Biochemist: The site on this bacterial addiction module antitoxin mixes greasy helical side chains with charged ones, beside a strand. How can a nanobody cover the hydrophobic surface without stranding charges or backbone hydrogen-bonding groups?

The target sequence: MPYDLRVDRQVIKDVGHLDPKIFRQVVTRILELGQNPRPHDSEELKAYRDPKVPGRKGFRADQGEYRVLYTVDEARKVVIVFRVAHRHEVYRVT

The starting nanobody: QVQLQESGGGLVQPGGSLRLSCAASGRTSGIIIMSWFRQAPGKEREFVAVASWIRDLPFYADSVQGRFTVSRDDAKNTVYLQMNSLKPEDTAVYYCAITMAGGSGRYPAYWGQGTQVTVSS

Co-folded model of the target and the binder:
């Protein structure tokens, strides 16, 4: 059963200016997270503190030089992507 | 809530064409992506095509690139999937899905019921 996949509005800004090839790759990665939110190369963000739901876990999946940051709520089957950032800037958005 | 209705599936010979539709109704504000997935028996659901309101850059899985075309009718909140040069490997249930903007848990993603496409001689 696929997960409910959502994106925060900031993600629209994060991906809206990417080169077309990178846009395709990143959006495809995001859609795949709705099918499988824990691919082998995903990593838990251990310092992540969800501002709305205490204890909700955050994760990172890589796509080229970009990082897709998201949360998974297993009970509700929901994935929320909350940021997309270049690898050089990921510290600033987490 | 948003309701999705897929239509246009059927039986077609190899090399044939079909056009699928996905109509969204209800509270459709906030839809930023409408996408097509498919699932063949015994396989995982796979990505097929994207129509995006973020950017006017539709795109496709490699396996259908050049054969399938997605288009939008924003007045009707409808996305179409034109499938040409169909192959037996395209046989699957085709699903339309939406991705919503917003971080609340208030809008579950909706998947349609699916429409069967069968490509067989």
């Amino acid at each position: 059963m696929p997960y409910d996949l959502r994106v925060d509005r900031q993600v629209i800004k994060d991906v809206g200016h990417l080169d077309p090839k990178i846009f395709r790759q990143v959006v495809t990665r995001i859609l795949e997270l709705g099918q499988n939110p824990r691919p082998h190369d995903s990593e838990e963000l251990k310092a992540y503190r969800d501002p709305k739901v205490p204890g909700r876990k955050g994760f990172r999946a890589d796509q080229g030089e970009y990082r897709v940051l998201y949360t998974v709520d297993e009970a509700r089957k929901v994935v929320i992507v909350f940021r997309v950032a270049h690898r050089h800037e990921v510290y600033r958005v987490t | 809530q948003v309701q999705l209705q897929e239509s246009g599936g059927g039986l077609v010979q190899p090399g044939g064409s079909l056009r699928l539709s996905c109509a969204a109704s209800g509270r459709t504000s906030g839809i930023i992506i409408m996408s097509w997935f498919r699932q063949a028996p015994g396989k995982e659901r796979e990505f097929v095509a994207v129509a995006s309101w973020i950017r006017d850059l539709p795109f496709y899985a490699d396996s259908v690139q050049g054969r399938f075309t997605v288009s939008r009718d924003d007045a009707k909140n409808t996305v179409y999937l034109q499938m040409n040069s169909l192959k037996p490997e395209d046989t699957a249930v085709y699903y339309c899905a939406i991705t919503m903007a917003g971080g609340s848990g208030r809008y579950p993603a909706y998947w349609g019921q699916g429409t069967q496409v069968t490509v067989s001689s």

Structural biologist: All structures and binding effects here are computed predictions rather than measurements. Numbering runs sequentially along each chain, without an antibody scheme. Initially, binder Ile32 in CDR1 touches target Val7 and Ile12, CDR2 lies on the helical surface around target Phe23, and CDR3 hydrogen-bonds along the target strand from Asp4 to Val7. Each trial mutates the binder and is compared with the best design so far, the incumbent.

Biochemist: Is Tyr107→Ile, in CDR3, a gain, a loss or neutral for binding?

Structural biologist: Neutral, by prediction, so it is not kept. The tyrosine's backbone hydrogen-bonds to target Arg6, whereas isoleucine only grazes target Asp4 and Arg6. That bond seems dispensable here.

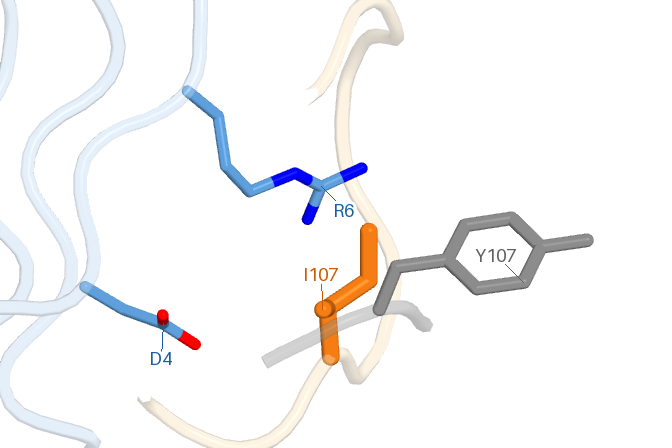
Tyr107→Ile beside target Asp4 and Arg6, with the old side chain gray, the new one orange and target residues blue. Dashes in these pictures mark polar contacts in a single prediction; the description keeps to bonds found in a majority of the models.

Biochemist: Would Gly30→Ser in CDR1, together with Tyr107→Ile, beat the incumbent?

Structural biologist: Most likely, yes, and both are carried forward. Gly30 has no stable contact, but serine hydrogen-bonds to target Arg9, while Ile107 now rests against target Arg6. Since Ile107 alone is neutral, the serine appears to make the difference, by itself or in partnership.

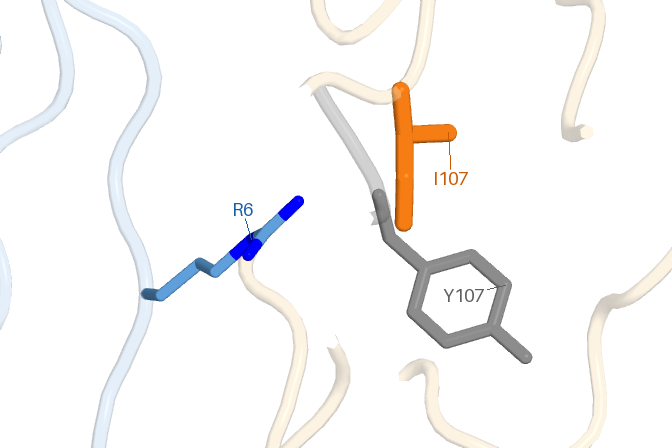
Tyr107→Ile beside target Arg6.

Biochemist: Are Arg55→Leu and Phe59→Leu in CDR2, with Ser104→Gln and Arg106→Lys in CDR3, worth adopting?

Structural biologist: No, predicted binding declines sharply, with no reliable placement on the target. In the incumbent, Arg55 hydrogen-bonds to the backbone of target Gly16 and Leu18, which a leucine side chain cannot do. Phe59 covers target Arg24 and Val27, Ser104 skims target Arg6, and Arg106 forms a salt bridge with target Asp4. Any of these could matter.

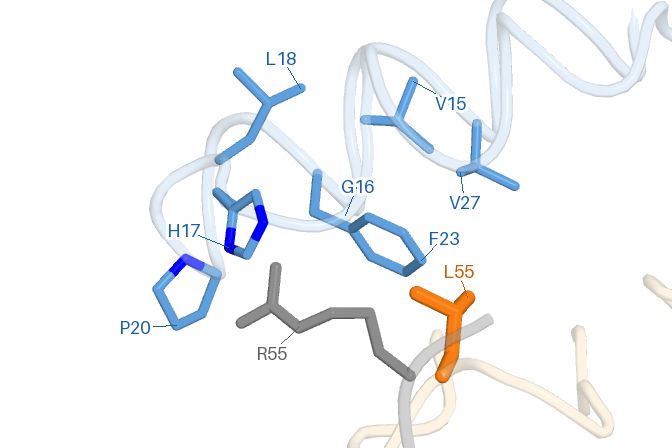
Arg55→Leu, laid onto the earlier design's pose, near target Gly16, Leu18 and Phe23.

Biochemist: Could Ser29→Phe in CDR1, Leu57→Phe and Pro58→Thr in CDR2, and Pro108→Tyr in CDR3 weaken the interaction?

Structural biologist: Unlikely; they should strengthen it, and all four join the incumbent. Phe57 meets target Pro20 and Phe23 as leucine does, but offers a broader, aromatic face. Tyr108 lies against target Arg6, where proline has no steady partner. Positions 29 and 58 make no lasting contact either way.

The binder also shifts. Its Ile33 gains target Phe23 and Val27, its Phe37 trades target Gln35 for Thr28, and its Arg45 and Phe47 leave target Pro2 and Leu31, respectively. No single mutation can take the credit.

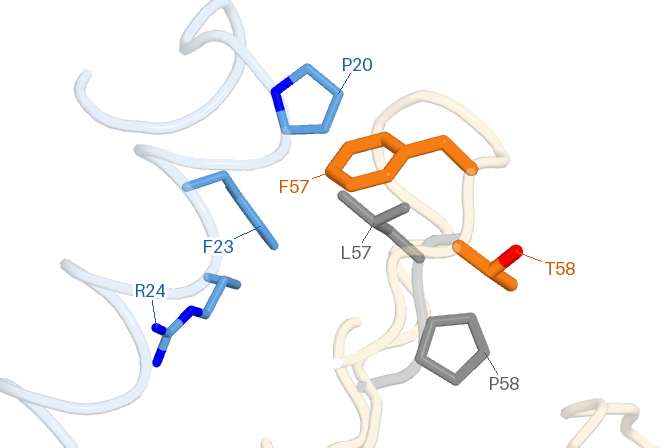
Leu57→Phe and Pro58→Thr near target Pro20, Phe23 and Arg24.

Biochemist: How would Ile33→Pro, in CDR1, change the interaction?

Structural biologist: It is predicted to weaken it greatly. Isoleucine bridges target Phe23 and Val27, whereas the proline variant finds no convincing pose. Proline has less reach, lacks a backbone NH and restricts the chain, so packing and loop shape may both suffer.

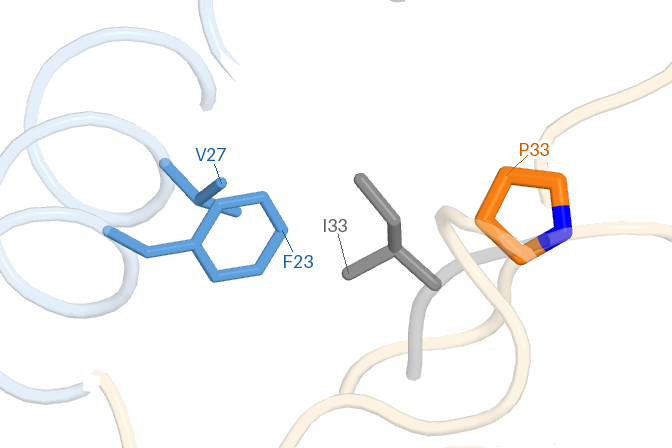
Ile33→Pro beside target Phe23 and Val27.

Biochemist: After Ile33→Leu, how well does the nanobody bind?

Structural biologist: Probably far less well, again without a dependable pose. Leucine matches isoleucine in size and greasiness but branches one carbon farther out. The fit against target Phe23 and Val27 therefore seems to depend on shape.

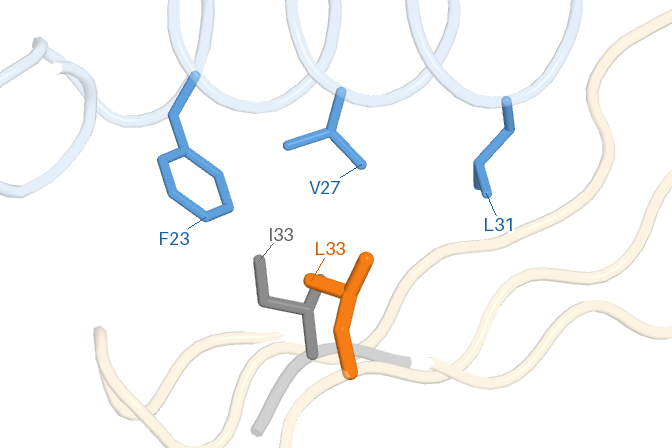
Ile33→Leu near target Phe23, Val27 and Leu31.

Biochemist: Gain, loss or neutral for Ile33→Gly with three CDR3 mutations, Thr99→Leu, Gly103→Asp and Arg106→Glu?

Structural biologist: A large predicted loss. Glycine gives up target Phe23 and Val27, the pose moves, and binder Ile32 and Ile54 both lose target Ile12. Leu99, like threonine, only brushes target Leu31, and position 103 stays unengaged. Residue 106 leaves the like charge of target Arg6, only to meet another at target Asp8. Emptying position 33 is a plausible cause, though it is not isolated.

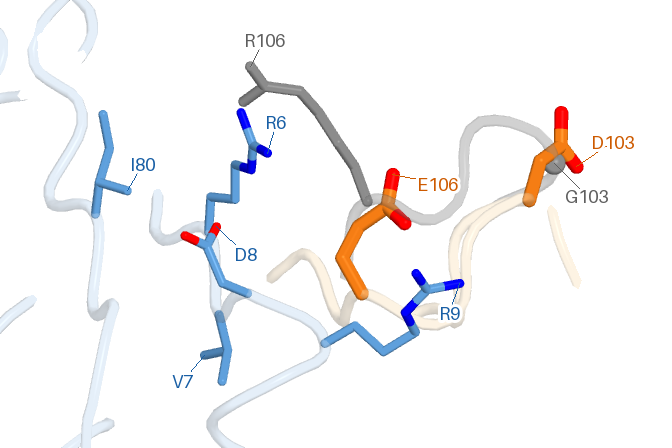
Arg106→Glu and Gly103→Asp near target Arg6, Asp8 and Arg9.

Biochemist: Would a variant with Ser35→Ala, in CDR1, outdo the incumbent?

Structural biologist: Probably not; it would fall far short, with no trustworthy pose. Serine only just reaches target Val27 and Leu31, so its contacts do not explain this. Its hydroxyl might support the nanobody's own structure.

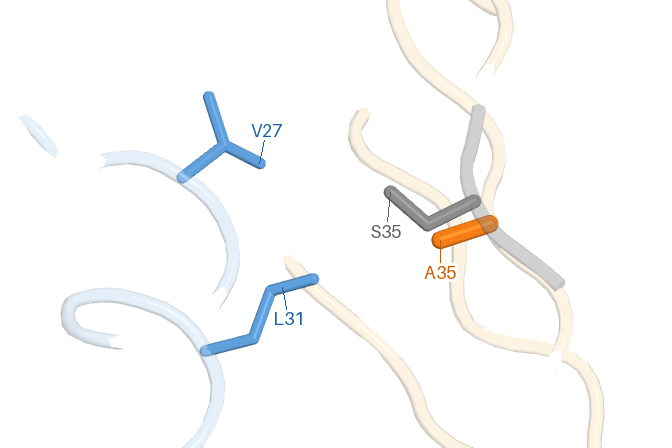
Ser35→Ala near target Val27 and Leu31.

Biochemist: Would Ser35→Asn with Phe57→Lys be worth keeping?

Structural biologist: No, computed binding drops steeply and the placement becomes uncertain. Asparagine puts a larger polar group near target Val27 and Leu31, while lysine replaces the ring on target Pro20 and Phe23 with a flexible, charged chain. Either could be costly.

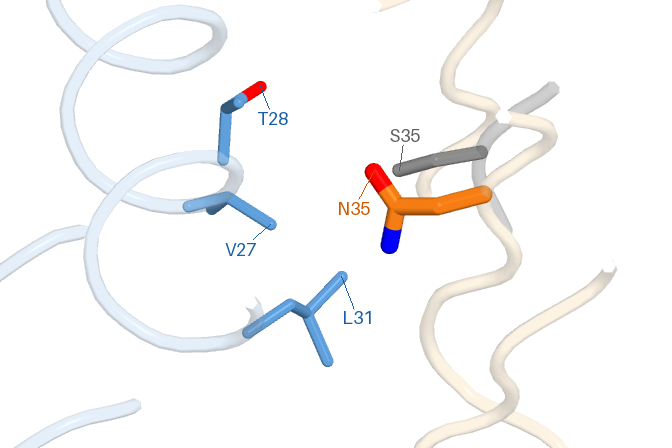
Ser35→Asn near target Val27, Thr28 and Leu31.

Biochemist: Could Ile33→Val with Ile107→Val weaken the interaction?

Structural biologist: Yes, they likely weaken it. Each removes one carbon. Val33 keeps target Phe23 but loses Val27. In the incumbent, Ile107 now pairs its backbone with target Val7 and touches target Val7, Arg9 and Ile12; valine keeps everything except Arg9. Binder Ile54 picks up target Phe23, apparently too little to offset the shorter reach.

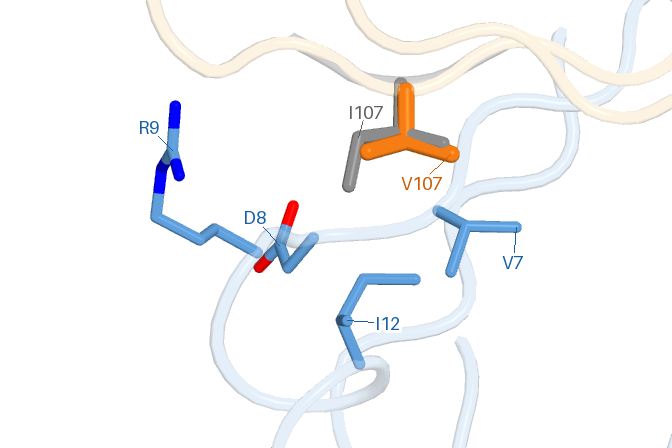
Ile107→Val near target Val7, Arg9 and Ile12.

Biochemist: What would Arg55→Glu with Ser104→Thr do to the interaction?

Structural biologist: They should weaken it severely, and no credible pose emerges. Arg55 hydrogen-bonds to the backbone of target Gly16 and Leu18, and glutamate cannot donate to carbonyl oxygens. Ser104 has no steady contact, so suspicion falls on losing the arginine, without proof.

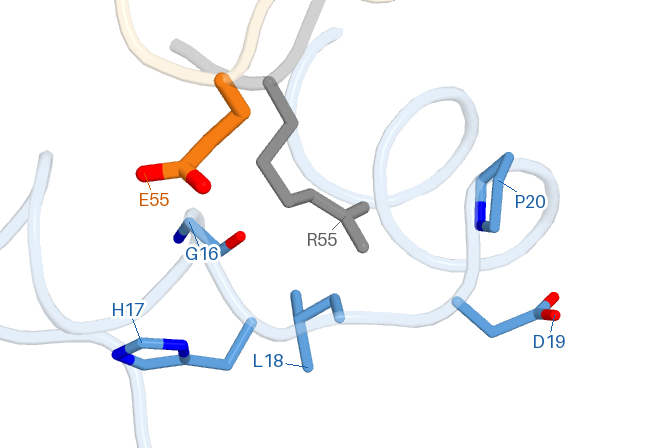
Arg55→Glu near target Gly16, His17 and Leu18.

Biochemist: How well does it bind after Ser35→Asn, Ile54→Phe in CDR2, Thr99→Asn and Tyr108→Arg?

Structural biologist: Probably much less well, despite new contacts. Asn35 presses on target Leu31, and Phe54 adds target Phe23 to its contact with Ile12. But Asn99 sets an amide at the edge of target Val7, Val27 and Leu31, Arg108 brings positive charge against target Arg6, and binder Ile107 loses its packing on target Val7. Mismatched polarity may outweigh the added contact.

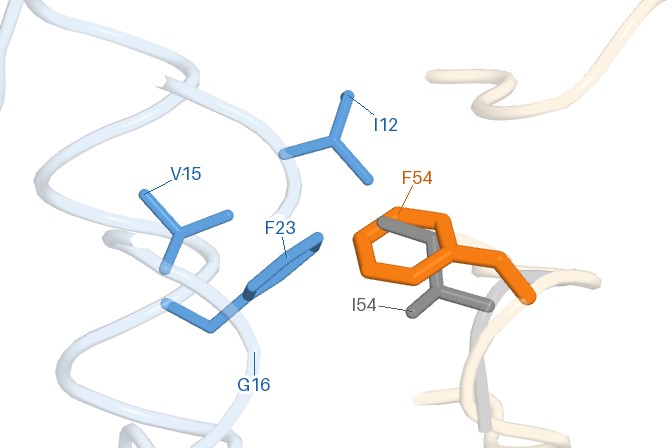
Ile54→Phe near target Ile12, Val15 and Phe23.

Biochemist: How would you label Ile33→Val combined with Ser104→Phe, Gly105→Tyr and Tyr108→Asp in CDR3?

Structural biologist: As a heavy predicted loss, with no well-defined pose. The set shortens the side chain on target Phe23 and Val27 and removes the ring from target Arg6. It also adds bulk where Ser104 is free and Gly105 merely skirts target Arg9. The effects cannot be separated.

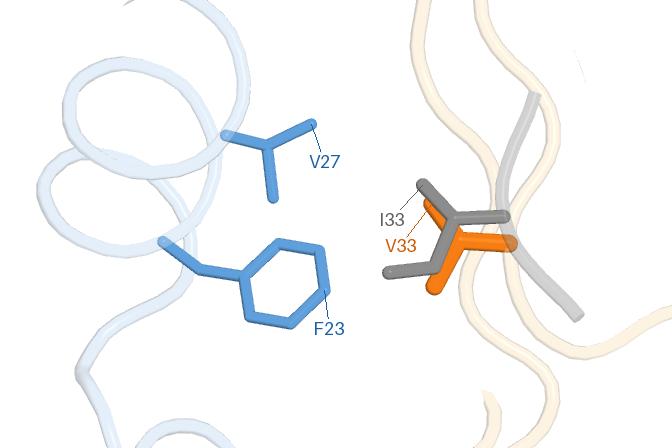
Ile33→Val beside target Phe23 and Val27.

Biochemist: Would Ile32→Tyr, Val50→Asp in CDR2, Phe59→Tyr and Ile107→Tyr together beat the incumbent?

Structural biologist: Probably not; they would fall well short, and the binder cannot be placed with confidence. Ile32 and Ile107 both meet target Ile12, where larger rings might crowd each other. Val50 sits on target Phe23 and Arg24, so aspartate risks burying a charge. Phe59, now on target Pro20, Lys21 and Arg24, would have a hydroxyl to accommodate.

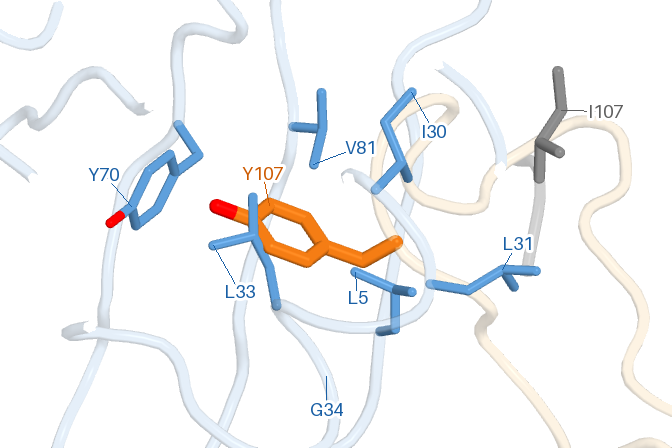
Ile107→Tyr, laid onto the earlier design's pose, near target Leu5, Ile30 and Leu31.

Biochemist: If Thr99→Ile were adopted, would it be worth keeping?

Structural biologist: Yes, predicted binding improves greatly, and this becomes the incumbent. Threonine hardly reaches target Leu31, while isoleucine settles against it, and binder Arg106 gains packing on target Arg6. Isoleucine keeps threonine's branching but exchanges the hydroxyl for hydrocarbon, which plausibly suits this greasy patch. Leucine and asparagine only graze Leu31 in their combined variants, so shape may matter too.

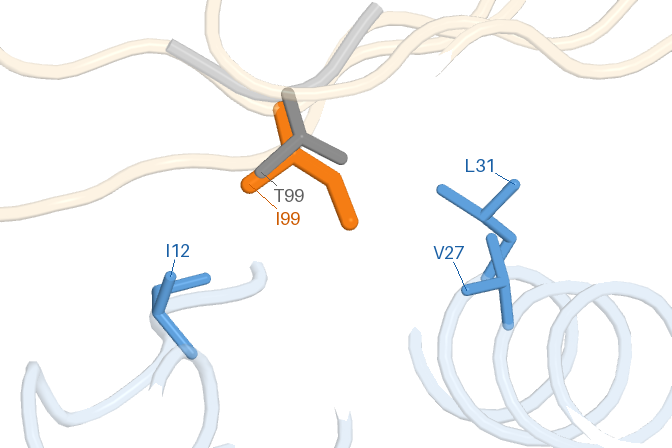
Thr99→Ile near target Ile12, Val27 and Leu31.

Biochemist: Could Asp56→Pro, in CDR2, weaken the interaction?

Structural biologist: Unlikely; it should stay similar, and the incumbent stands. Neither residue has a steady target contact, and the loop seems to tolerate proline. Binder Arg106 loses its packing on target Arg6 at little apparent cost.

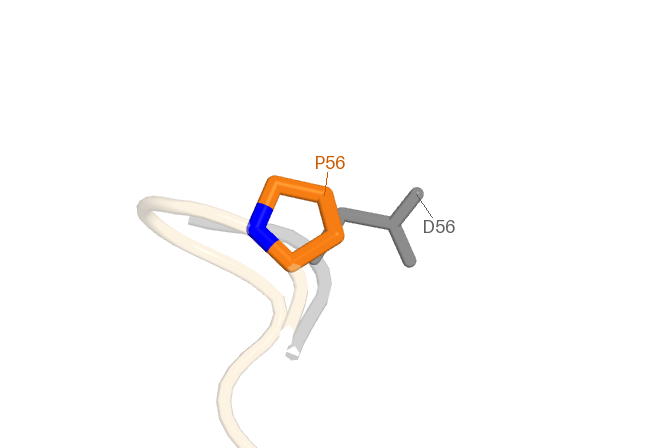
Asp56→Pro, with no target residue close enough to be drawn.

Biochemist: How would Phe59→Trp with Ala109→Val in CDR3 change the interaction?

Structural biologist: They are expected to weaken it greatly. Tryptophan touches the same target Pro20, Lys21 and Arg24 as phenylalanine. Valine still contacts target Leu5 and adds Val7, but lacks alanine's backbone hydrogen bond to Leu5. Binder Val50 also loses target Phe23. Extra bulk at either position may pry the surfaces apart.

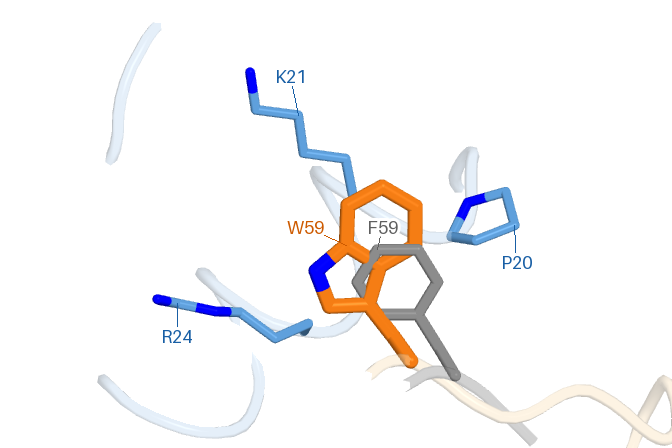
Phe59→Trp beside target Pro20, Lys21 and Arg24.

Biochemist: After Arg106→Glu alone, how well does it bind?

Structural biologist: Probably about as well as before, so arginine stays. Arginine lies against target Arg6 despite their like charges, while glutamate makes only glancing contact. Relief from repulsion may cancel the lost packing. This hints that the other mutations drive the loss in the earlier Glu106 variant, though the background differs.

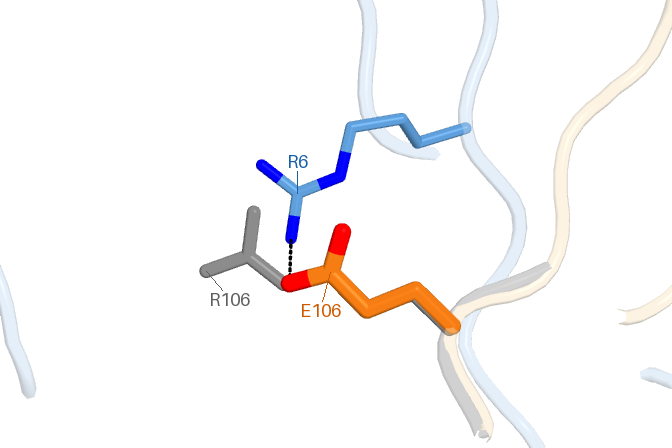
Arg106→Glu beside target Arg6.

Biochemist: Which design comes out best?

Structural biologist: The one carrying Ser29→Phe, Gly30→Ser, Leu57→Phe, Pro58→Thr, Thr99→Ile, Tyr107→Ile and Pro108→Tyr. It is predicted to bind far better than the start, with a confidently modelled interface.

Its sequence: QVQLQESGGGLVQPGGSLRLSCAASGRTFSIIIMSWFRQAPGKEREFVAVASWIRDFTFYADSVQGRFTVSRDDAKNTVYLQMNSLKPEDTAVYYCAIIMAGGSGRIYAYWGQGTQVTVSS

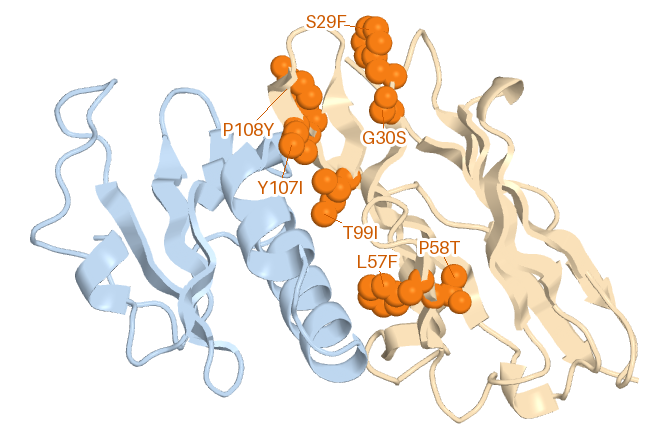
The whole final complex, with the target pale blue, the binder pale orange and side chains that differ from the start as orange spheres.

Biochemist: So what does this target want from a binder?

Structural biologist: The predictions favor closely fitted hydrophobic side chains on its helices. The clearest cases are binder Ile33 on target Phe23 and Val27, and binder Ile99 on target Leu31, which framework Phe37 and Trp111 also cover. Binder Ile32, Ile54 and Ile107 gather on target Ile12, while binder Val50, Phe57 and Phe59 cover the patch around target Pro20, Phe23 and Arg24.

Along the strand, they favor backbone pairing from binder Ile107 and Ala109 to target Val7 and Leu5, with binder Tyr108 against target Arg6. Binder Ser35 is best retained, as is Arg55, though the evidence there comes only from combined mutations. Positions 56 and 106 look more forgiving.

The predictions argue against reshaping position 33 and, more tentatively, against adding charge to the hydrophobic patches, enlarging side chains that already fit, or disturbing the backbone pairing.